The target was an Activator of Hsp90 ATPase homologue 1/2-like C-terminal domain-containing protein from unclassified Mycoplasmatota, possibly a single domain of it. The site spanned a helical face and neighbouring loops and strands.

Target sequence: MMKYKVDLLIDAPIEDVFELYTTQEHFENWEIGLKRIESEVLDIFSKDSVSYLIFDNHGQEMKMKMTIKDKIEPDYLDVVYEVAGAYNRCKNKFFQENGQTLWVMDVEFVFDKDMGIPIERFIEKTKSGMDIFKHYVIEQQMKK

Starting binder, a nanobody: EVQLVESGGGLVQAGGSLRLSCVASGISISDSGMAWYRQPPGNERDWVATIGRKRTFYADSVKGRFTVSRDNAKNTLYLQMNSLEPEDTATYYCWDYDAAIWGQGTLVTVSS

The two are predicted to dock like this:
Amino acid sequence: MMKYKVDLLIDAPIEDVFELYTTQEHFENWEIGLKRIESEVLDIFSKDSVSYLIFDNHGQEMKMKMTIKDKIEPDYLDVVYEVAGAYNRCKNKFFQENGQTLWVMDVEFVFDKDMGIPIERFIEKTKSGMDIFKHYVIEQQMKK
Amino acid sequence: EVQLVESGGGLVQAGGSLRLSCVASGISISDSGMAWYRQPPGNERDWVATIGRKRTFYADSVKGRFTVSRDNAKNTLYLQMNSLEPEDTATYYCWDYDAAIWGQGTLVTVSS
């Protein structure tokens, strides 16, 4: 089991950040590897919803199960992501700070087998993904 | 073995242009998320640009001057840098999000 915490400051109000993070249309724009979503629910970010995210992974499709464990507007989203052999839970917390938003992600991974990959690589991957969303938020602020 | 190898760095005068390449081996970059980062001398590594399946994103400091692209047939990521400024001086790295690997870097020096 691997656990770590990453944070990032976003120059936007918490309500804007949370809306962009939890709106399917926006998610489809900033999640760079996402090919399509397979879901039977209208709102894939509603509490207890289950959806399947289809990614391109170096020429192969990877199907990821996404479960929303909890959602509290505007400051909390608890999500579980699962693929064969891996479980990833991300507890996203948002805090309003002087017109900016501090985004804190508590990350847990559980693997069926030891992957042999250092925790630092997972932290870098998480930060890289958070940077993309941060930039997307700023881009959307400018369109207003 | 999976590798990313950057090239195309060098010395260029302010206002000039340079094109960086990142050749991937051991993985296909088609439809993959990839990025350029840069590390100015004595500073932390900064995000420059990301190319995804549908979209490309740029840091504000390079928007309008830099263009990221890829050639799937050559398994190569590119960074076209125009209107270079001394502040663009850095070692430029490519990054693959899914493989979580860096290239070795290529140095760009912009003289005033």
């Amino acid at each position: 089991m691997m656990k770590y915490k990453v944070d990032l400051l976003i120059d936007a109000p918490i309500e804007d950040v949370f809306e962009l993070y939890t709106t399917q249309e926006h998610f489809e724009n900033w999640e760079i590897g996402l090919k399509r979503i397979e879901s039977e629910v209208l709102d894939i970010f509603s509490k207890d919803s289950v959806s399947y995210l289809i990614f391109d992974n170096h020429g192969q499709e990877m199907k990821m199960k996404m479960t929303i464990k909890d959602k509290i507007e505007p400051d909390y989203l608890d999500v579980v992501y699962e693929v064969a052999g891996a479980y990833n839970r991300c507890k996203n917390k948002f805090f309003q700070e002087n017109g900016q938003t501090l985004w804190v992600m508590d990350v847990e991974f559980v693997f069926d087998k030891d992957m042999g990959i250092p925790i630092e690589r997972f932290i870098e991957k998480t930060k890289s993904g958070m940077d993309i969303f941060k930039h997307y938020v700023i881009e959307q602020q400018m369109k207003k | 073995e999976v590798q990313l190898v950057e090239s195309g760095g060098g010395l260029v005068q302010a206002g000039g242009s340079l094109r960086l390449s990142c050749v991937a081996s051991g993985i296909s970059i088609s439809d993959s998320g990839m990025a350029w980062y840069r590390q100015p001398p004595g500073n932390e590594r900064d995000w420059v640009a990301t190319i995804g399946r549908k979209r490309t994103f740029y840091a504000d400091s390079v928007k309008g001057r830099f263009t990221v692209s890829r050639d799937n047939a050559k398994n190569t990521l590119y960074l076209q840098m125009n209107s270079l400024e001394p502040e663009d001086t850095a070692t430029y790295y490519c990054w693959d999000y899914d493989a979580a690997i860096w290239g070795q870097g290529t140095l760009v020096t912009v003289s005033s």

Numbering ran sequentially along each chain, without an antibody scheme. All structures and binding effects were computed, and none was measured.

Round 1 modelled Gly52 to Tyr in the binder's CDR2, and it appeared to impair binding. The glycine had only grazed target Ile32, and the variant could not be placed reliably, which left the cause unclear. The starting design remained the incumbent, the best so far.

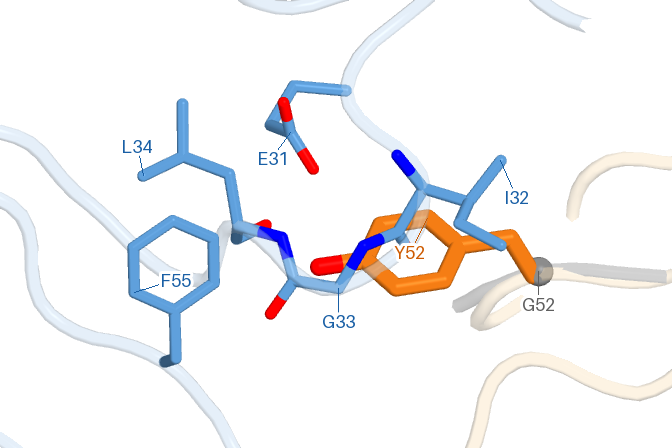
Gly52 to Tyr, laid onto the earlier design's pose near target Ile32, Gly33 and Leu34, with the old side chain gray, the new one orange and target residues blue. Dashes in these pictures mark polar contacts in a single prediction; the discussion ignores those that don't recur across predictions.

In round 2, Ala100 to Gly in CDR3 reduced predicted binding. The alanine had lightly brushed target Arg121, and the variant had no dependable pose. Losing the methyl group may have removed a small foothold or loosened the loop. Ala100 stayed.

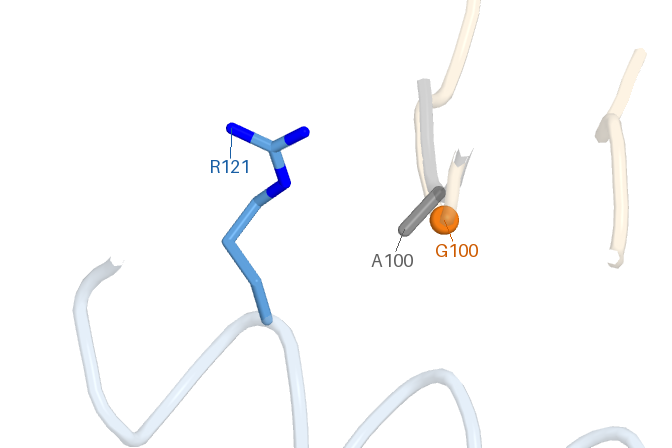
Ala100 to Gly beside target Arg121.

Round 3 paired Tyr58 to Leu in CDR2 with Asp98 to Ala in CDR3, and the computed verdict was beneficial. Tyr58 had made a backbone hydrogen bond to target His135, whereas the leucine held no consistent contact. Ala98 kept the backbone bond to target Lys125 but gave up the aspartate's packing on His58, and binder Tyr37 lost its bond to target Ser128. These losses did not explain the gain, and neither substitution could be credited alone. Both entered the incumbent.

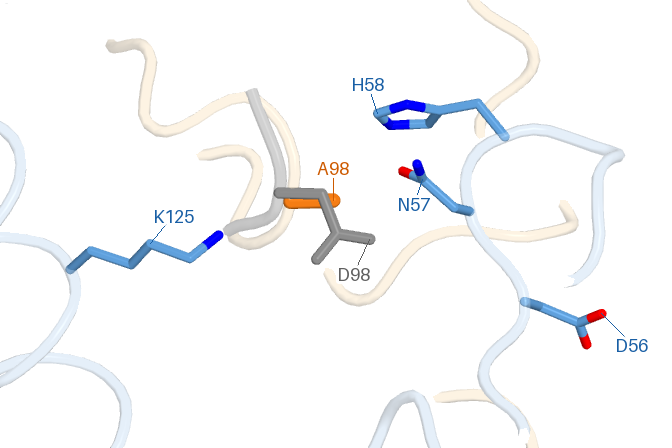
Asp98 to Ala with target Asp56, Asn57, His58 and Lys125.

Round 4 modelled Tyr97 to His in CDR3, which seemed to leave binding about the same. Tyrosine had packed against target Ile32, Ser128 and Ile132. Histidine lost the isoleucines but hydrogen-bonded to Ser128 and leaned on Lys125, keeping the backbone bond there. Polar contact apparently offset hydrophobic contact, and Tyr97 was retained.

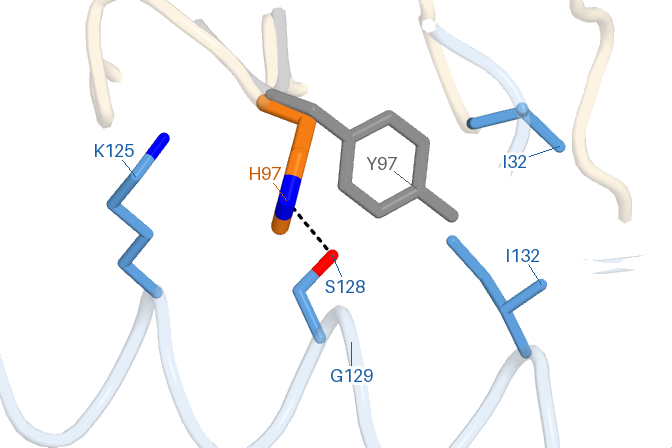
Tyr97 to His among target Ile32, Lys125, Ser128 and Ile132.

In round 5, Asp96 to Leu with Ala100 to Val, both in CDR3, sharply reduced predicted binding. Asp96 had hydrogen-bonded to target His58, while Ala100 had rested on Lys125 and bonded to Arg121 through its backbone. No credible complex emerged. Leucine could not supply the aspartate's side-chain bond, and branched valine may have fitted poorly, but their effects were inseparable. Both were discarded.

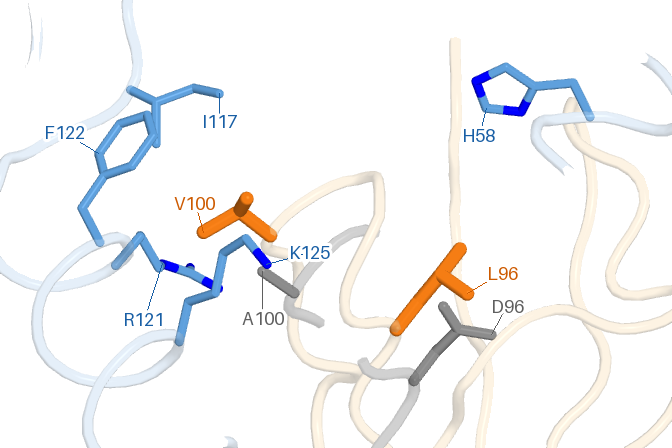
Asp96 to Leu and Ala100 to Val with target His58, Ile117, Arg121, Phe122 and Lys125.

Round 6 tested Arg53 to Gly in CDR2, and the prediction was unfavorable. Arginine had lain against target Lys35 and shared a backbone-to-backbone hydrogen bond with Ile32. Glycine kept no lasting contact, perhaps because it made the loop too flexible. The incumbent stood.

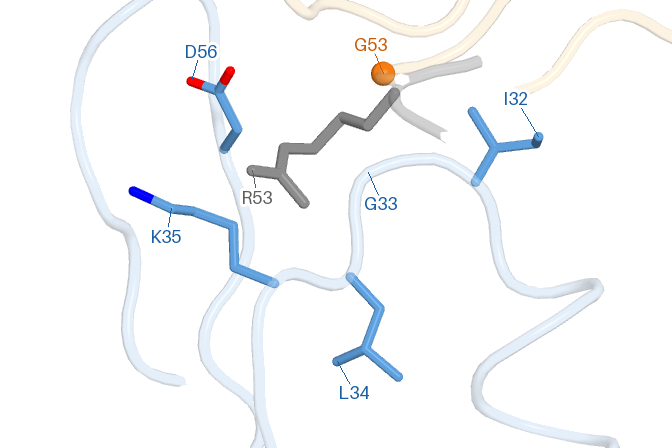
Arg53 to Gly near target Ile32, Lys35 and Asp56.

Round 7 modelled Thr50 to Ser in CDR2, with little apparent effect on binding. The position's packing shifted from target Ile32 to Ile132. Binder Phe57 picked up target Trp30, while binder Arg53 lost its backbone bond to Ile32. The threonine methyl seemed dispensable, but the substitution was not adopted.

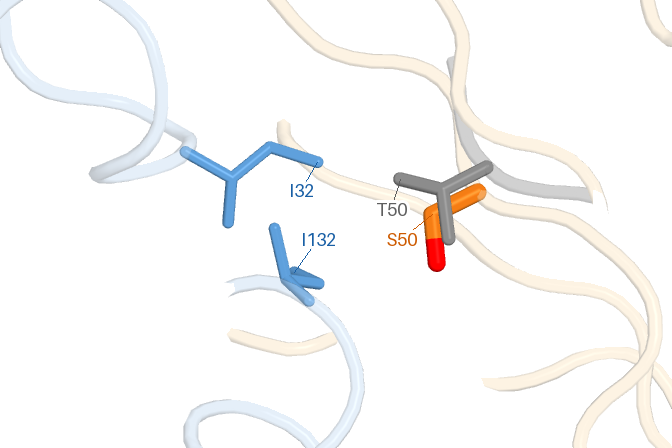
Thr50 to Ser beside target Ile32 and Ile132.

In round 8, Ala100 to Met greatly boosted predicted binding. Methionine kept the backbone bond to target Arg121 and the packing on Lys125, and extended that packing to Ile117, Arg121 and Phe122. Its flexible, nonpolar chain probably filled a hydrophobic recess beyond alanine's reach. Binder Phe57 also gained target Trp30. The gain came even though binder Trp95 left target Ser128 and binder Tyr97 and Ala98 lost their backbone bonds to Lys125. Met100 joined the incumbent.

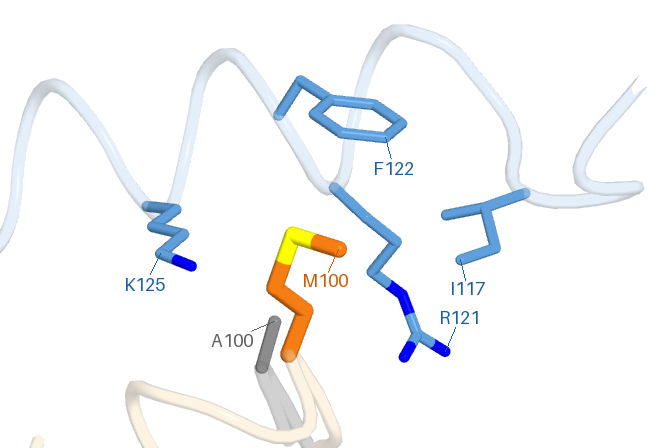
Ala100 to Met among target Ile117, Arg121, Phe122 and Lys125.

Round 9 tried Trp95 to Phe in CDR3, and the computed verdict was strongly detrimental. Tryptophan had covered target Glu124 and Lys125, whereas phenylalanine reached only Lys125. The broader indole was probably needed to span the aliphatic stems of these helical residues, and it stayed.

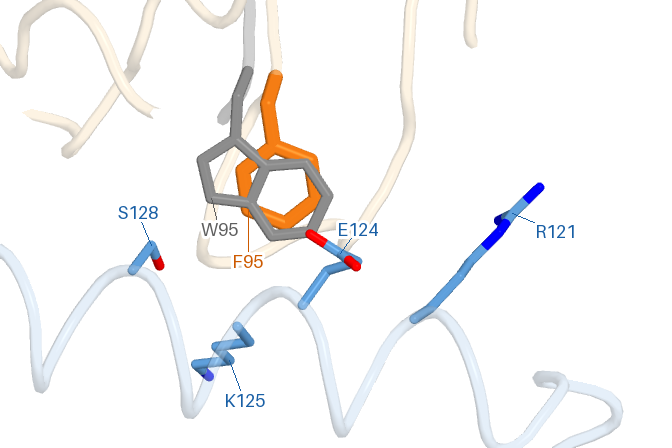
Trp95 to Phe near target Arg121, Glu124, Lys125 and Ser128.

Round 10 modelled Ser32 to Arg in CDR1 with Arg55 to Tyr in CDR2, and the pair appeared to impair binding severely. Ser32 had just skimmed target His58, and Arg55 had formed a salt bridge with Glu139. The variant's placement was uncertain. Crowding near His58 or loss of the charge pair could have been responsible, and neither substitution was kept.

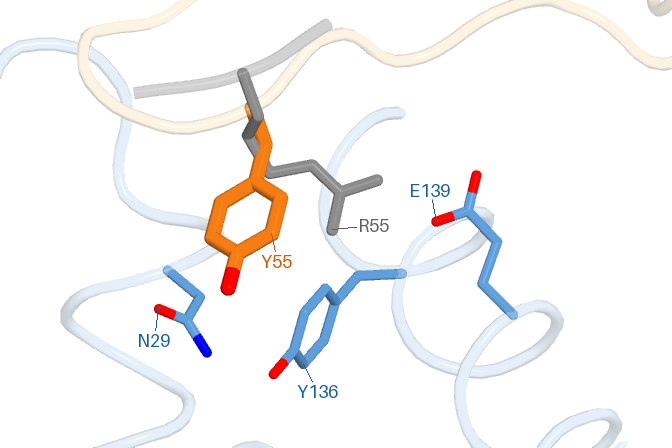
Arg55 to Tyr with target Asn29, Tyr136 and Glu139.

In round 11, Met100 to Arg cut predicted binding heavily. Methionine had nestled among target Ile117, Arg121, Phe122 and Lys125, and the arginine variant found no convincing pose. A positive charge was probably ill-suited to a greasy recess edged by basic residues, so length alone did not suffice. Met100 remained.

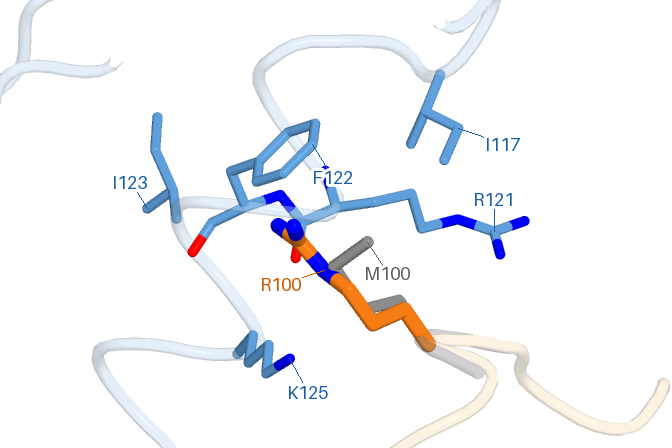
Met100 to Arg, laid onto the earlier design's pose near target Ile117, Arg121, Phe122 and Lys125.

Round 12 tested Arg53 to Ser, and the predicted effect was inconsequential. Arginine's salt bridge with target Asp56, packing on Lys35 and backbone bond with Ile32 all disappeared. Serine instead sat against Gly33 and hydrogen-bonded to the Leu34 backbone, while binder Trp47 gained target Ile132. Taken with the glycine result, this suggested that a side chain engaging this stretch mattered more than charge. The incumbent kept Arg53.

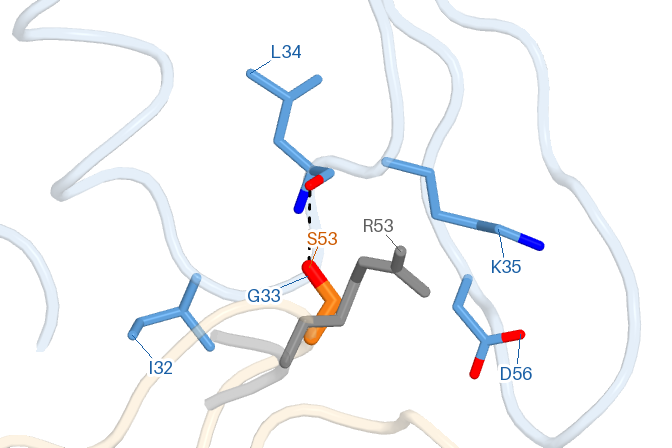
Arg53 to Ser along target Ile32, Gly33, Leu34, Lys35 and Asp56.

Round 13 modelled Thr50 to Asn, which appeared to weaken binding. Both residues packed on target Ile32 and Ile132, but binder Phe57 lost Ile32, though binder Tyr97 regained its backbone bond to target Lys125. Since serine had been tolerated, the larger polar amide may have sat badly between the isoleucines. Thr50 stayed.

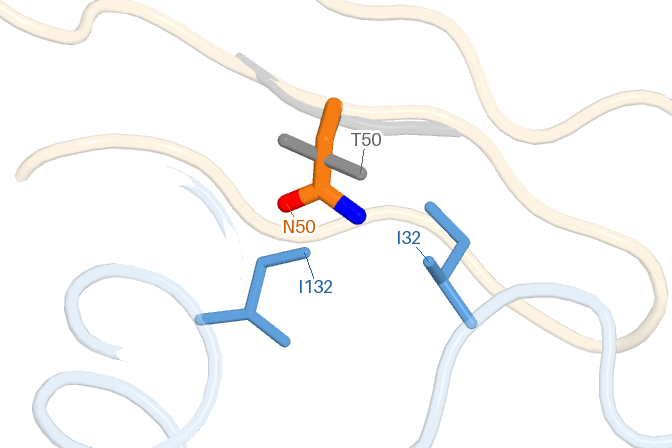
Thr50 to Asn beside target Ile32 and Ile132.

In round 14, Ile27 to Glu in CDR1 did not appreciably alter predicted binding. Either side chain rested on target His58, suggesting a tolerant position. Binder Ser32 gained a hydrogen bond to the His58 backbone and binder Tyr97 bonded to target Lys125, without net benefit. The incumbent was unchanged.

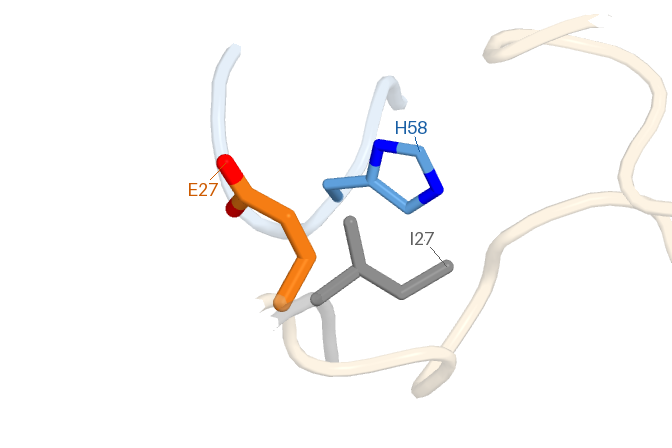
Ile27 to Glu next to target His58.

Round 15 returned to Gly52 to Tyr, and the computed verdict was beneficial. Where glycine had hardly met target Ile32, tyrosine packed against Ile32, Gly33, Leu34 and Asp56, hydrogen-bonding to Asp56 and the Gly33 backbone. Binder Arg55 traded its salt bridge with target Glu139 for packing and hydrogen bonding at Asn29. Binder Trp47 gained target Ile132, and binder Phe57 lost Trp30. The same substitution had fared worse in round 1, so the intervening changes may have steadied a pose that could accommodate the ring. Tyr52 was carried forward.

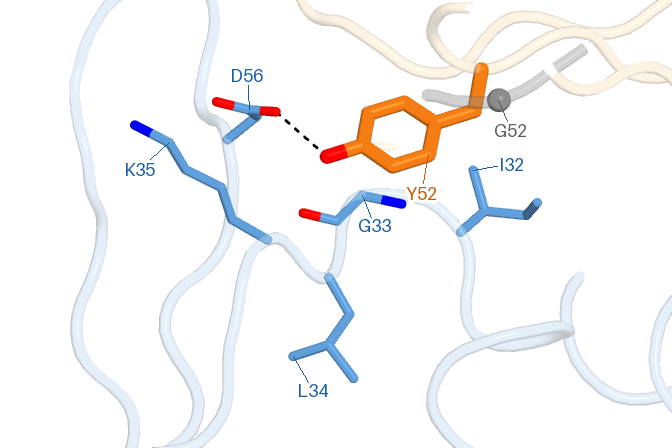
Gly52 to Tyr with target Ile32, Gly33, Leu34, Lys35 and Asp56.

The best design combined Gly52 to Tyr, Tyr58 to Leu, Asp98 to Ala and Ala100 to Met. It was predicted to bind far better than the start, with a confidently modelled interface.

Final sequence: EVQLVESGGGLVQAGGSLRLSCVASGISISDSGMAWYRQPPGNERDWVATIYRKRTFLADSVKGRFTVSRDNAKNTLYLQMNSLEPEDTATYYCWDYAAMIWGQGTLVTVSS

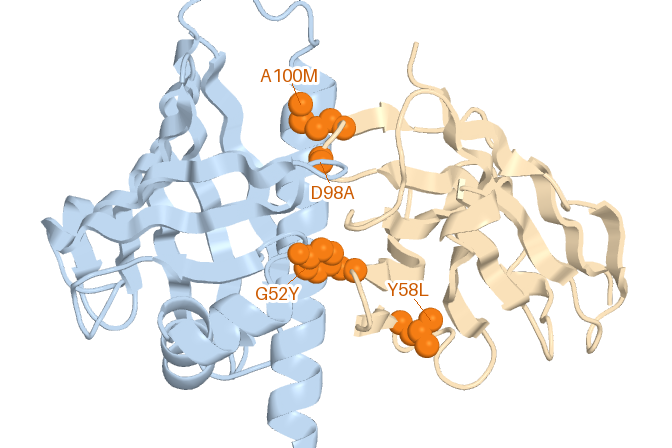
The whole final complex, with the target pale blue, the binder pale orange and side chains that differ from the start as orange spheres.

Against this target, the predictions favored a long, flexible, nonpolar side chain at binder position 100, reaching target Ile117 and Phe122, and tryptophan at 95, across target Glu124 and Lys125. With the other retained substitutions present, they favored tyrosine at 52, combining packing with hydrogen bonds at target Gly33 and Asp56. Near target Ile32 and Ile132, position 50 suited a small threonine or serine. Position 53 accepted arginine or serine, 97 tyrosine or histidine, and 27 isoleucine or glutamate. Asp96 seemed worth keeping opposite target His58, though it was never changed alone. The predictions disfavored glycine or arginine at 100, phenylalanine at 95, asparagine at 50 and glycine at 53, along with the pairs Leu96 with Val100 and Arg32 with Tyr55.